Student: The target is dihydroneopterin aldolase from Nocardioides: MSDELTIAGIEAFGHHGVFDFERREGQVFIIDLTLGLDTAPAAASDDLRDTVDYGSLVAKVKTAVETDPVDLIERLADRLANVALGDDRVEWARVTVHKPDAPIDATFRDVALTITRNKRTDS

The starting nanobody, numbered sequentially along its chain, is: QVQLVESGGGLVQAGGSLRLSCAASGFTFTNNPKHWYRQAPGKEREWVAAIGREERYTHYADSVKGRFTISRDNAKNTVYLQMNSLKPEDTAVYYCNVRIFLSLGSVESYWGQGTQVTVSS

The two are predicted to dock like this:
């Protein structure tokens, strides 16, 4: 599949991290999603039921960042990829998790992890 | 040496406004998030608001959302808390806080002496 849907810059405050203050106070996470899908059915039908409901997906991503804290952004990214792959039309998902307020003693712009996950087939 | 000095507290009627300031020195101001906490008499200190390394990243405790705004002026090394629509429940000593992250994952937490806010009604 060559078609891609990108949703960039989803901002959510989450409590992920290993430090007690991260769990108590939270910090911003910024999520970029790129979804691999086939857009031909939706283009032919002009019917919302034939495409990914990206409004609902953004809401699910925000909730997944806002709840159930984890220690590592690797685990958060994997959770978010699974959220994106929950829609049957999505063949693969690329997720970037940005943690710009990561607790590092340096001047830096960002910390970001990008992962790609393919839909498993059960056939 | 790290110093944080809060100011701007006082007595105000319910529904009123105050702006708190926290002047900071002794560290690179832009390298870390800044926080406001408060402590009411007989209660534990509670987190109120945060501003990230980028000042647009702000977030708030539910009890103050929509009423309080955290901001900063990097040129003056100062953090602000604009408090509007004040309620008697907001009566507390307000503290600013910064964490300085040292190598190897250690962290030091620094607090000011606090500024008293009293909301009468």
């Amino acid at each position: 599949m060559s078609d891609e849907l990108t949703i960039a810059g989803i901002e959510a405050f989450g409590h992920h991290g290993v430090f007690d203050f991260e769990r108590r106070e939270g910090q911003v996470f910024i999520i970029d999603l790129t979804l691999g899908l086939d857009t031909a059915p939706a283009a032919a039908s002009d019917d919302l039921r034939d495409t990914v409901d990206y409004g609902s997906l953004v809401a699910k991503v925000k909730t997944a960042v806002e709840t159930d804290p984890v220690d590592l952004i690797e685990r958060l990214a994997d959770r978010l990829a699974n959220v994106a792959l929950g829609d049957d039309r999505v063949e693969w998902a690329r997720v970037t998790v940005h943690k710009p307020d990561a607790p590092i003693d340096a001047t830096f712009r960002d910390v970001a992890l990008t992962i790609t996950r393919n839909k498993r087939t059960d056939s | 040496q790290v110093q944080l000095v809060e100011s701007g507290g006082g007595l105000v009627q319910a529904g009123g406004s105050l702006r708190l300031s926290c002047a900071a020195s002794g560290f690179t101001f832009t390298n870390n998030p800044k926080h406001w906490y408060r402590q009411a008499p007989g209660k534990e200190r509670e987190w109120v608001a945060a501003i990230g390394r980028e000042e647009r990243y702000t977030h708030y405790a539910d009890s103050v959302k929509g009423r309080f705004t955290i901001s900063r002026d990097n040129a003056k090394n100062t953090v602000y808390l604009q408090m509007n629509s004040l309620k008697p429940e907001d009566t507390a000593v307000y503290y600013c806080n910064v964490r300085i992250f040292l190598s190897l994952g250690s962290v030091e937490s620094y607090w000011g002496q606090g500024t008293q806010v009293t909301v009468s009604s």

Tutor: All structures and binding effects here are computed predictions, not laboratory measurements.

Student: In the binder's CDR3, Arg99 lies against target Phe21 and forms a salt bridge with Glu25, close to Arg24. Is R99H predicted to bind better?

Tutor: Yes, and it becomes the running best. His99 keeps the Phe21 contact and hydrogen-bonds to Glu25. It probably helps by satisfying that acid without holding a positive charge beside target Arg24.

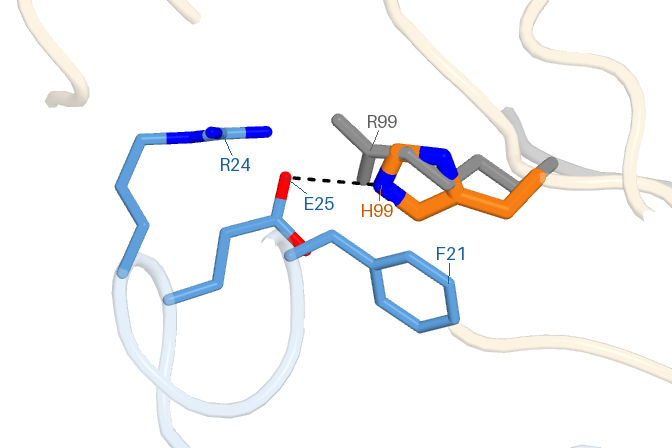
R99H beside target Phe21, Arg24 and Glu25, with the old side chain gray, the new orange and the target blue. The close-ups each come from a single predicted structure, whose polar contacts are dashed; the text goes by what most predictions agree on, which may be fewer bonds.

Student: In CDR2, Arg53 hydrogen-bonds to the backbone of target Pro100 and Phe108, while Arg56 pairs with Glu11. Weaker or stronger with R53M+R56E?

Tutor: Predicted far weaker, with no reliable placement on the target. Methionine cannot make arginine's side-chain hydrogen bonds, and Glu56 could repel target Glu11; either might be responsible.

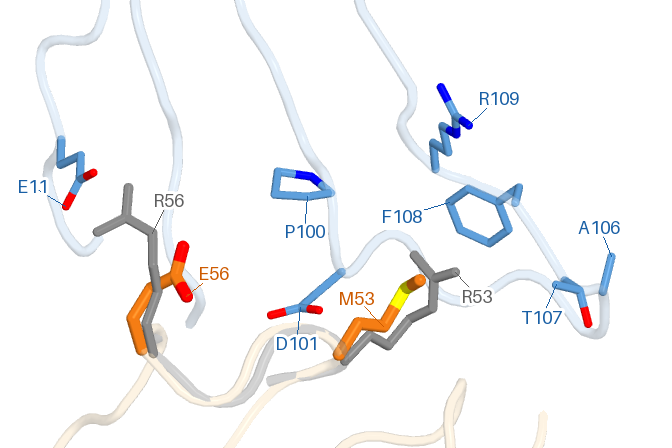
R53M+R56E overlaid on the earlier pose, near target Glu11, Pro100 and Phe108.

Student: CDR2's Tyr57 rests on target Val28 and Ile30, and CDR3's Gly105 grazes Phe19. Does Y57M+G105D make the binder stickier?

Tutor: No, much less sticky in the prediction. Met57 reaches the same residues, and Asp105 finds no steady partner. Losing the ring or adding a charge could matter, but the contacts don't explain so large a drop.

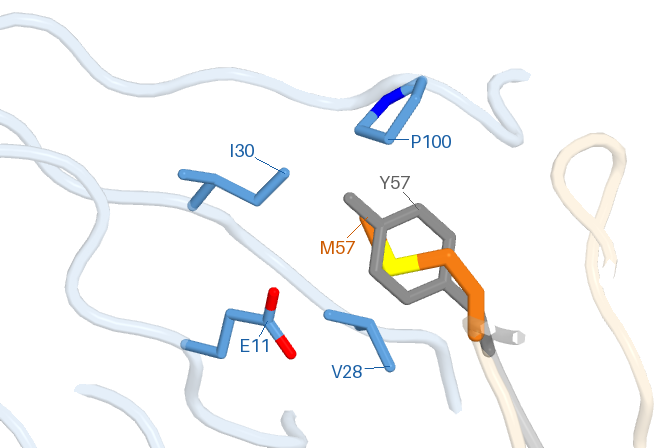
Y57M near target Val28 and Ile30.

Student: In CDR3, Phe101 contacts target Phe21, Pro103, Ile104 and Asp105; Val107 contacts Phe19 and Phe21. Does F101P+V107Y weaken the interaction?

Tutor: No, the modelled interaction tightens, making this the running best. Pro101 gives up Phe21 but keeps the rest. Tyr107 covers both phenylalanines and hydrogen-bonds to Asp20. Binder Arg53 also gains a salt bridge to target Asp101 and a bond to Arg109's backbone. Proline may steady the loop while tyrosine suits an aromatic patch bordered by an acid, but their contributions can't be separated.

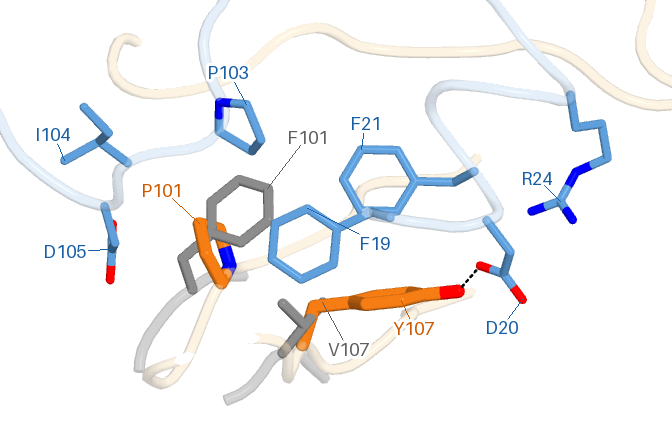
F101P+V107Y near target Phe19, Asp20, Phe21 and Pro103 to Asp105.

Student: Tyr57 still sits on target Val28 and Ile30, and CDR3's Ser106 brushes Phe19. Before I order Y57A+S106N, does it hurt binding?

Tutor: Yes, predicted binding suffers. Ala57 only skims target Val28 and Asp101, while Asn106 stays marginal. Lost hydrophobic coverage is the likelier cause.

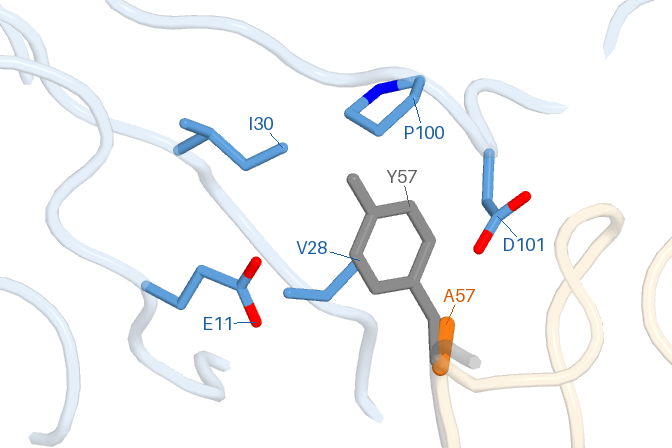
Y57A near target Val28, Ile30 and Asp101.

Student: Arg53 grips the target loop from Pro100 to Arg109, and Arg56 pairs with Glu11. Is R53I+R56S neutral?

Tutor: No, it's predicted to be detrimental. Ile53 keeps only its backbone bond to target Asp101, and Ser56 has no lasting contact. Both salt bridges disappear, which plausibly explains the decline.

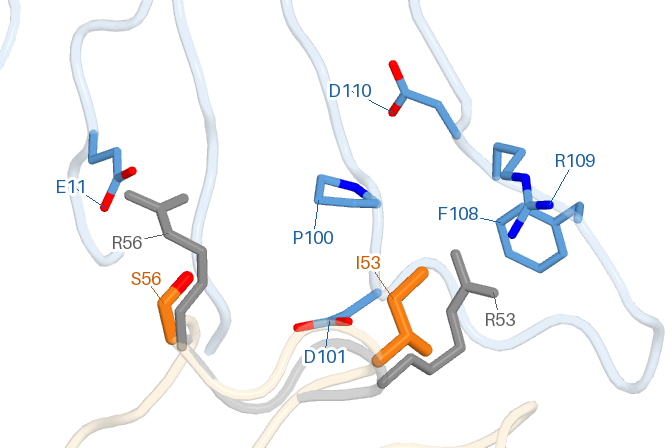
R53I+R56S near target Glu11, Asp101 and Phe108.

Student: R53T+S106L changes that loop-gripping arginine and the serine beside target Phe19. Is this mutant the better binder?

Tutor: No, it's predicted worse. Thr53 hydrogen-bonds to target Asp101, and Leu106 hardly meets Phe19. Threonine seems too short to reach the backbone sites arginine used.

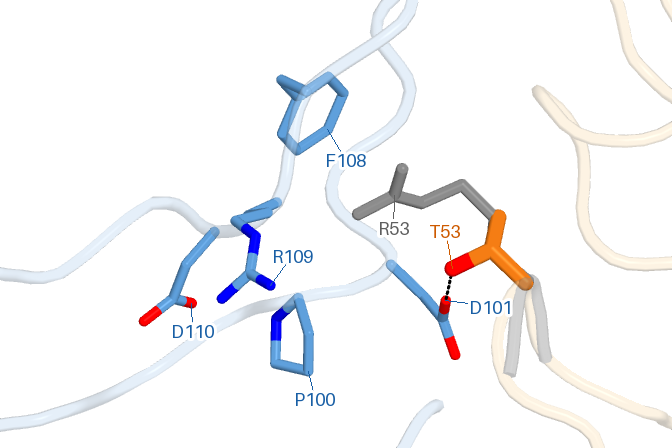
R53T near target Pro100, Asp101, Phe108 and Arg109.

Student: Arg53 also leans on target Phe108. Weaker or stronger with R53L alone?

Tutor: Far weaker, by prediction. Leu53 nestles against target Asp101 and Phe108 but loses the salt bridge and side-chain hydrogen bonds. This isolates the position and suggests that packing cannot replace arginine's charged tip. The contacts don't show why this drop exceeds those of the isoleucine and threonine mutants.

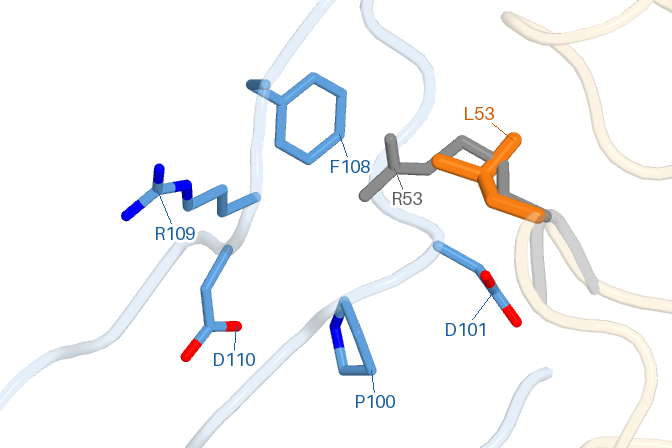
R53L near target Asp101 and Phe108.

Student: CDR1's His35 hydrogen-bonds to target Glu25, and Arg53 holds its loop. Does H35Y+R53Y make the binder stickier?

Tutor: No, it's computed to be far less sticky. Tyr35 touches Glu25 without the hydrogen bond. Tyr53 bonds to the backbone of target Ala102 and Ile104, but the salt bridges from binder positions 53 and 56 both vanish. The new bonds apparently can't cover these losses.

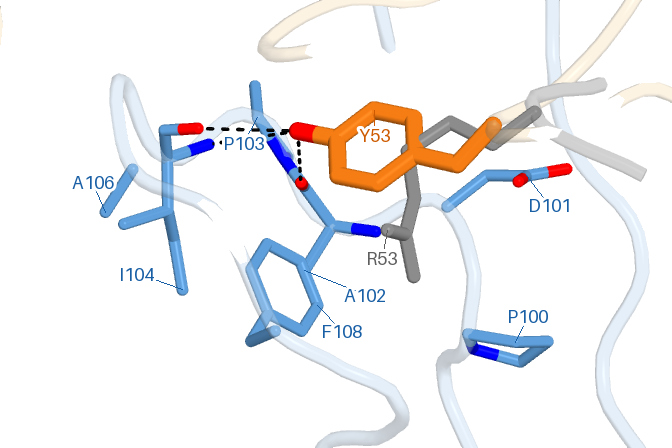
R53Y near target Asp101, Ala102, Ile104 and Phe108.

Student: CDR1's Asn32 has no steady contact, and Gly105 just grazes target Phe19. Does N32H+G105I weaken the interaction?

Tutor: No, it's predicted to tighten, and both swaps join the running best. His32 rests against target Asp105 and hydrogen-bonds to it, while Ile105 stays at the fringe. The histidine's new contact is the likelier reason, though neither swap appears alone.

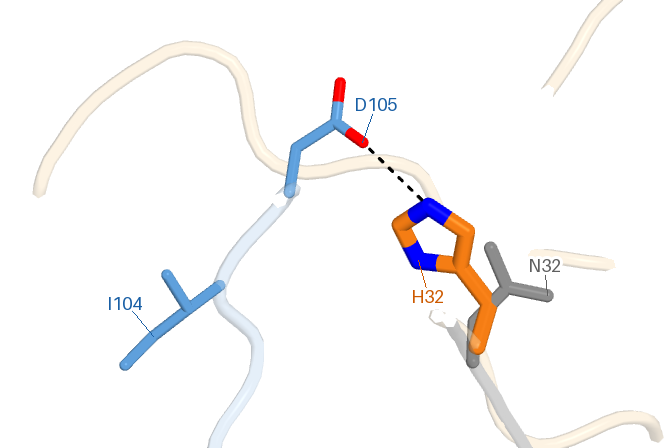
N32H beside target Ile104 and Asp105.

Student: CDR1's Lys34 has no regular target partner, and Ser106 brushes Phe19. Would K34L+S106G hurt binding?

Tutor: No, it's essentially neutral in the model, so the running best stands. Neither replacement engages the target any further, probably leaving little to gain or lose.

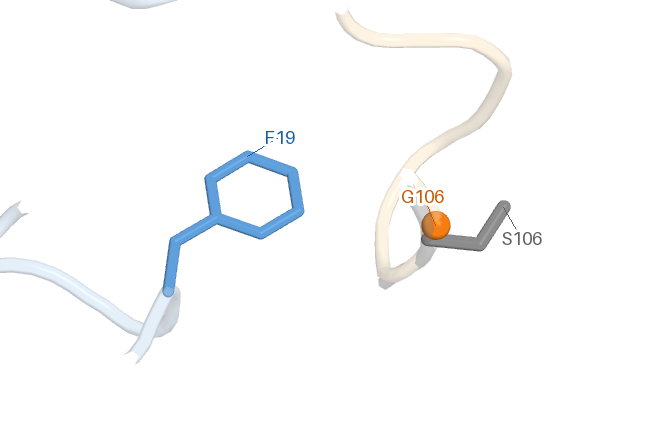
S106G near target Phe19.

Student: His99 contacts target Phe21 and Glu25, while Ser106 remains peripheral. Is H99R+S106Y neutral?

Tutor: No, the prediction is worse. Tyr106 scarcely touches Phe19. Arg99 regains its salt bridge with Glu25 but again approaches target Arg24. As with the first mutant, repulsion seems to outweigh the bridge.

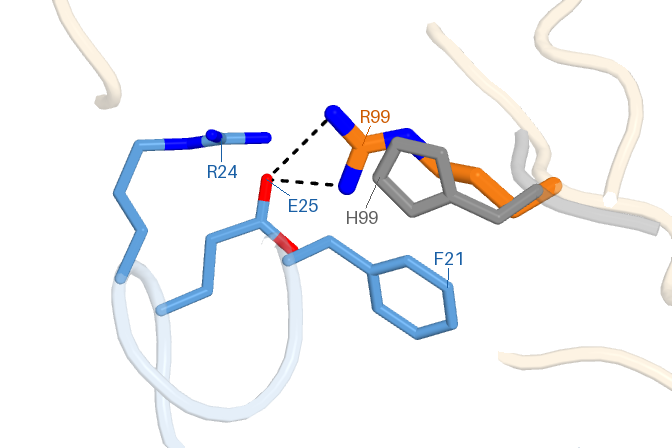
H99R beside target Phe21, Arg24 and Glu25.

Student: Arg56 pairs with target Glu11, and Pro101 lies along Pro103 to Asp105. Is R56H+P101S predicted to bind better?

Tutor: No, worse. His56 loses the salt bridge, and Ser101 trades packing for hydrogen bonds to the backbone of target Pro103 and Asp105. The missing charge, a looser CDR3 or both could be responsible.

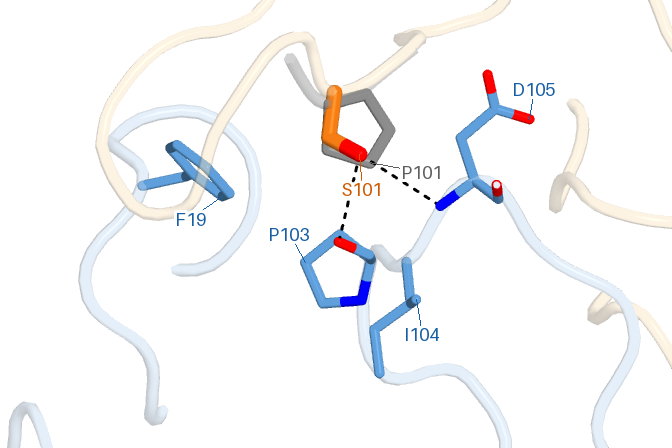
P101S near target Pro103, Ile104 and Asp105.

Student: CDR1's Thr30 makes no steady contact, and CDR3's Ser103 skims target Phe19. Weaker or stronger with T30I+S103G?

Tutor: Neither, the model says, so it isn't kept. Ile30 grazes target Thr107, binder Asn31 adds a bond to that residue's backbone, and Gly103 stays marginal. These edge adjustments seem too small to matter.

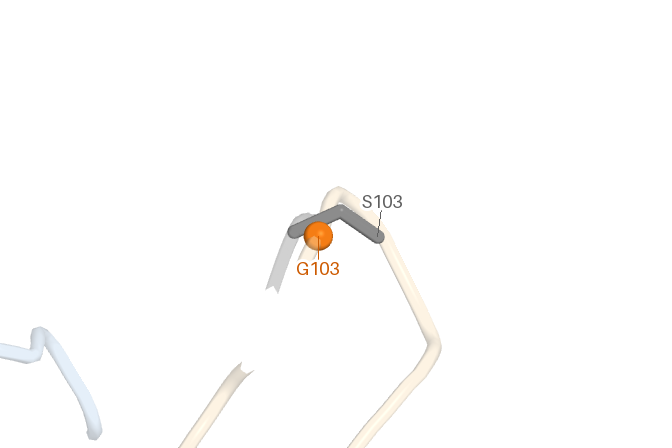
S103G, with no target residue close enough to draw.

Student: Does K34L alone, at that noncontacting lysine, make the binder stickier?

Tutor: No, it's predicted about equally sticky, and Lys34 stays. Leucine finds no partner either. That implies S106G did little in the earlier pair.

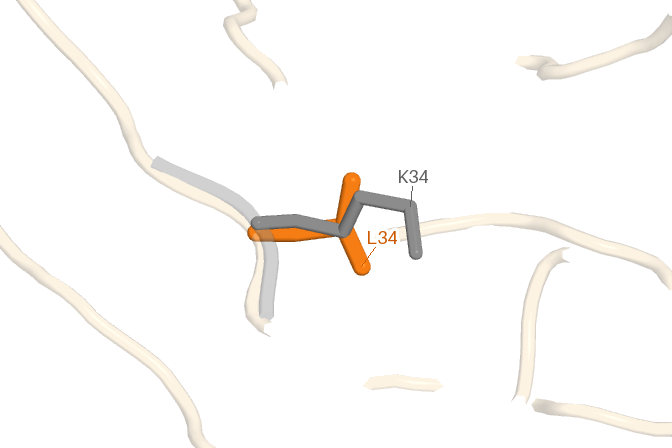
K34L, with no target residue close enough to draw.

Student: CDR2's Glu55 has no stable contact, and Ser103 only brushes target Phe19. Does E55P+S103G weaken the interaction?

Tutor: No, the computed interaction is essentially unaffected, and the running best stays. Pro55 and Gly103 add no contacts, so both positions appear tolerant of these swaps.

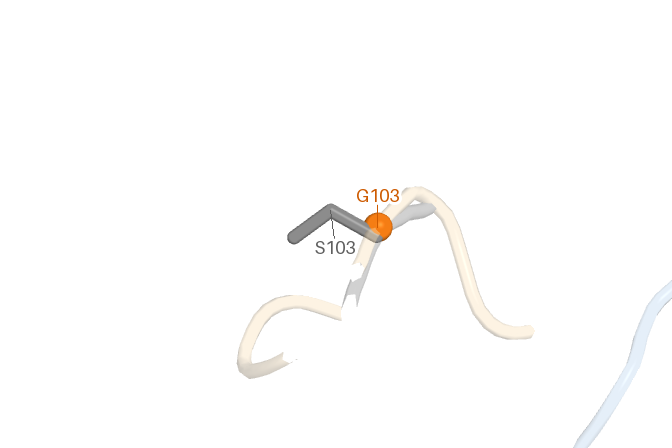
The S103G swap of E55P+S103G, with no target residue near enough to show.

Student: Which design is best overall?

Tutor: The one carrying N32H+R99H+F101P+G105I+V107Y, predicted to bind far better than the start, with a confidently modelled interface: QVQLVESGGGLVQAGGSLRLSCAASGFTFTNHPKHWYRQAPGKEREWVAAIGREERYTHYADSVKGRFTISRDNAKNTVYLQMNSLKPEDTAVYYCNVHIPLSLISYESYWGQGTQVTVSS

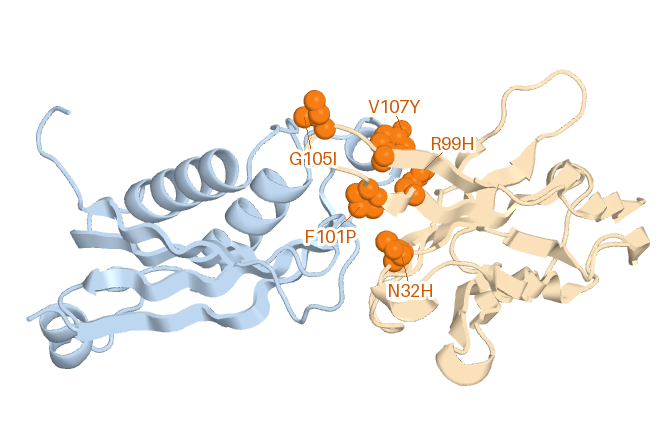
The final complex, target pale blue and binder pale orange, with changed side chains as orange spheres.

Student: What does this target want from a binder?

Tutor: The predictions favor arginine at binder position 53, reaching target Asp101 and the nearby backbone, and probably at 56, facing Glu11. Around target Glu25 they favor hydrogen-bonding side chains with little or no charge: His35, His99 and framework Tyr37, with Trp47 packed alongside.

They also favor binder tyrosines at 57, over target Val28 and Ile30, and at 107, over Phe19 and Phe21 and bonded to Asp20. Binder Pro101 and His32 suit the target stretch from Pro103 to Asp105. Support for these comes from paired swaps, so it is less certain than for Arg53 and His99.

Binder positions 30, 34, 55, 103 and 106 appear to offer little. The predictions argue against replacing Arg53, stripping the ring from Tyr57, or placing a positive charge beside target Arg24, even to gain a salt bridge.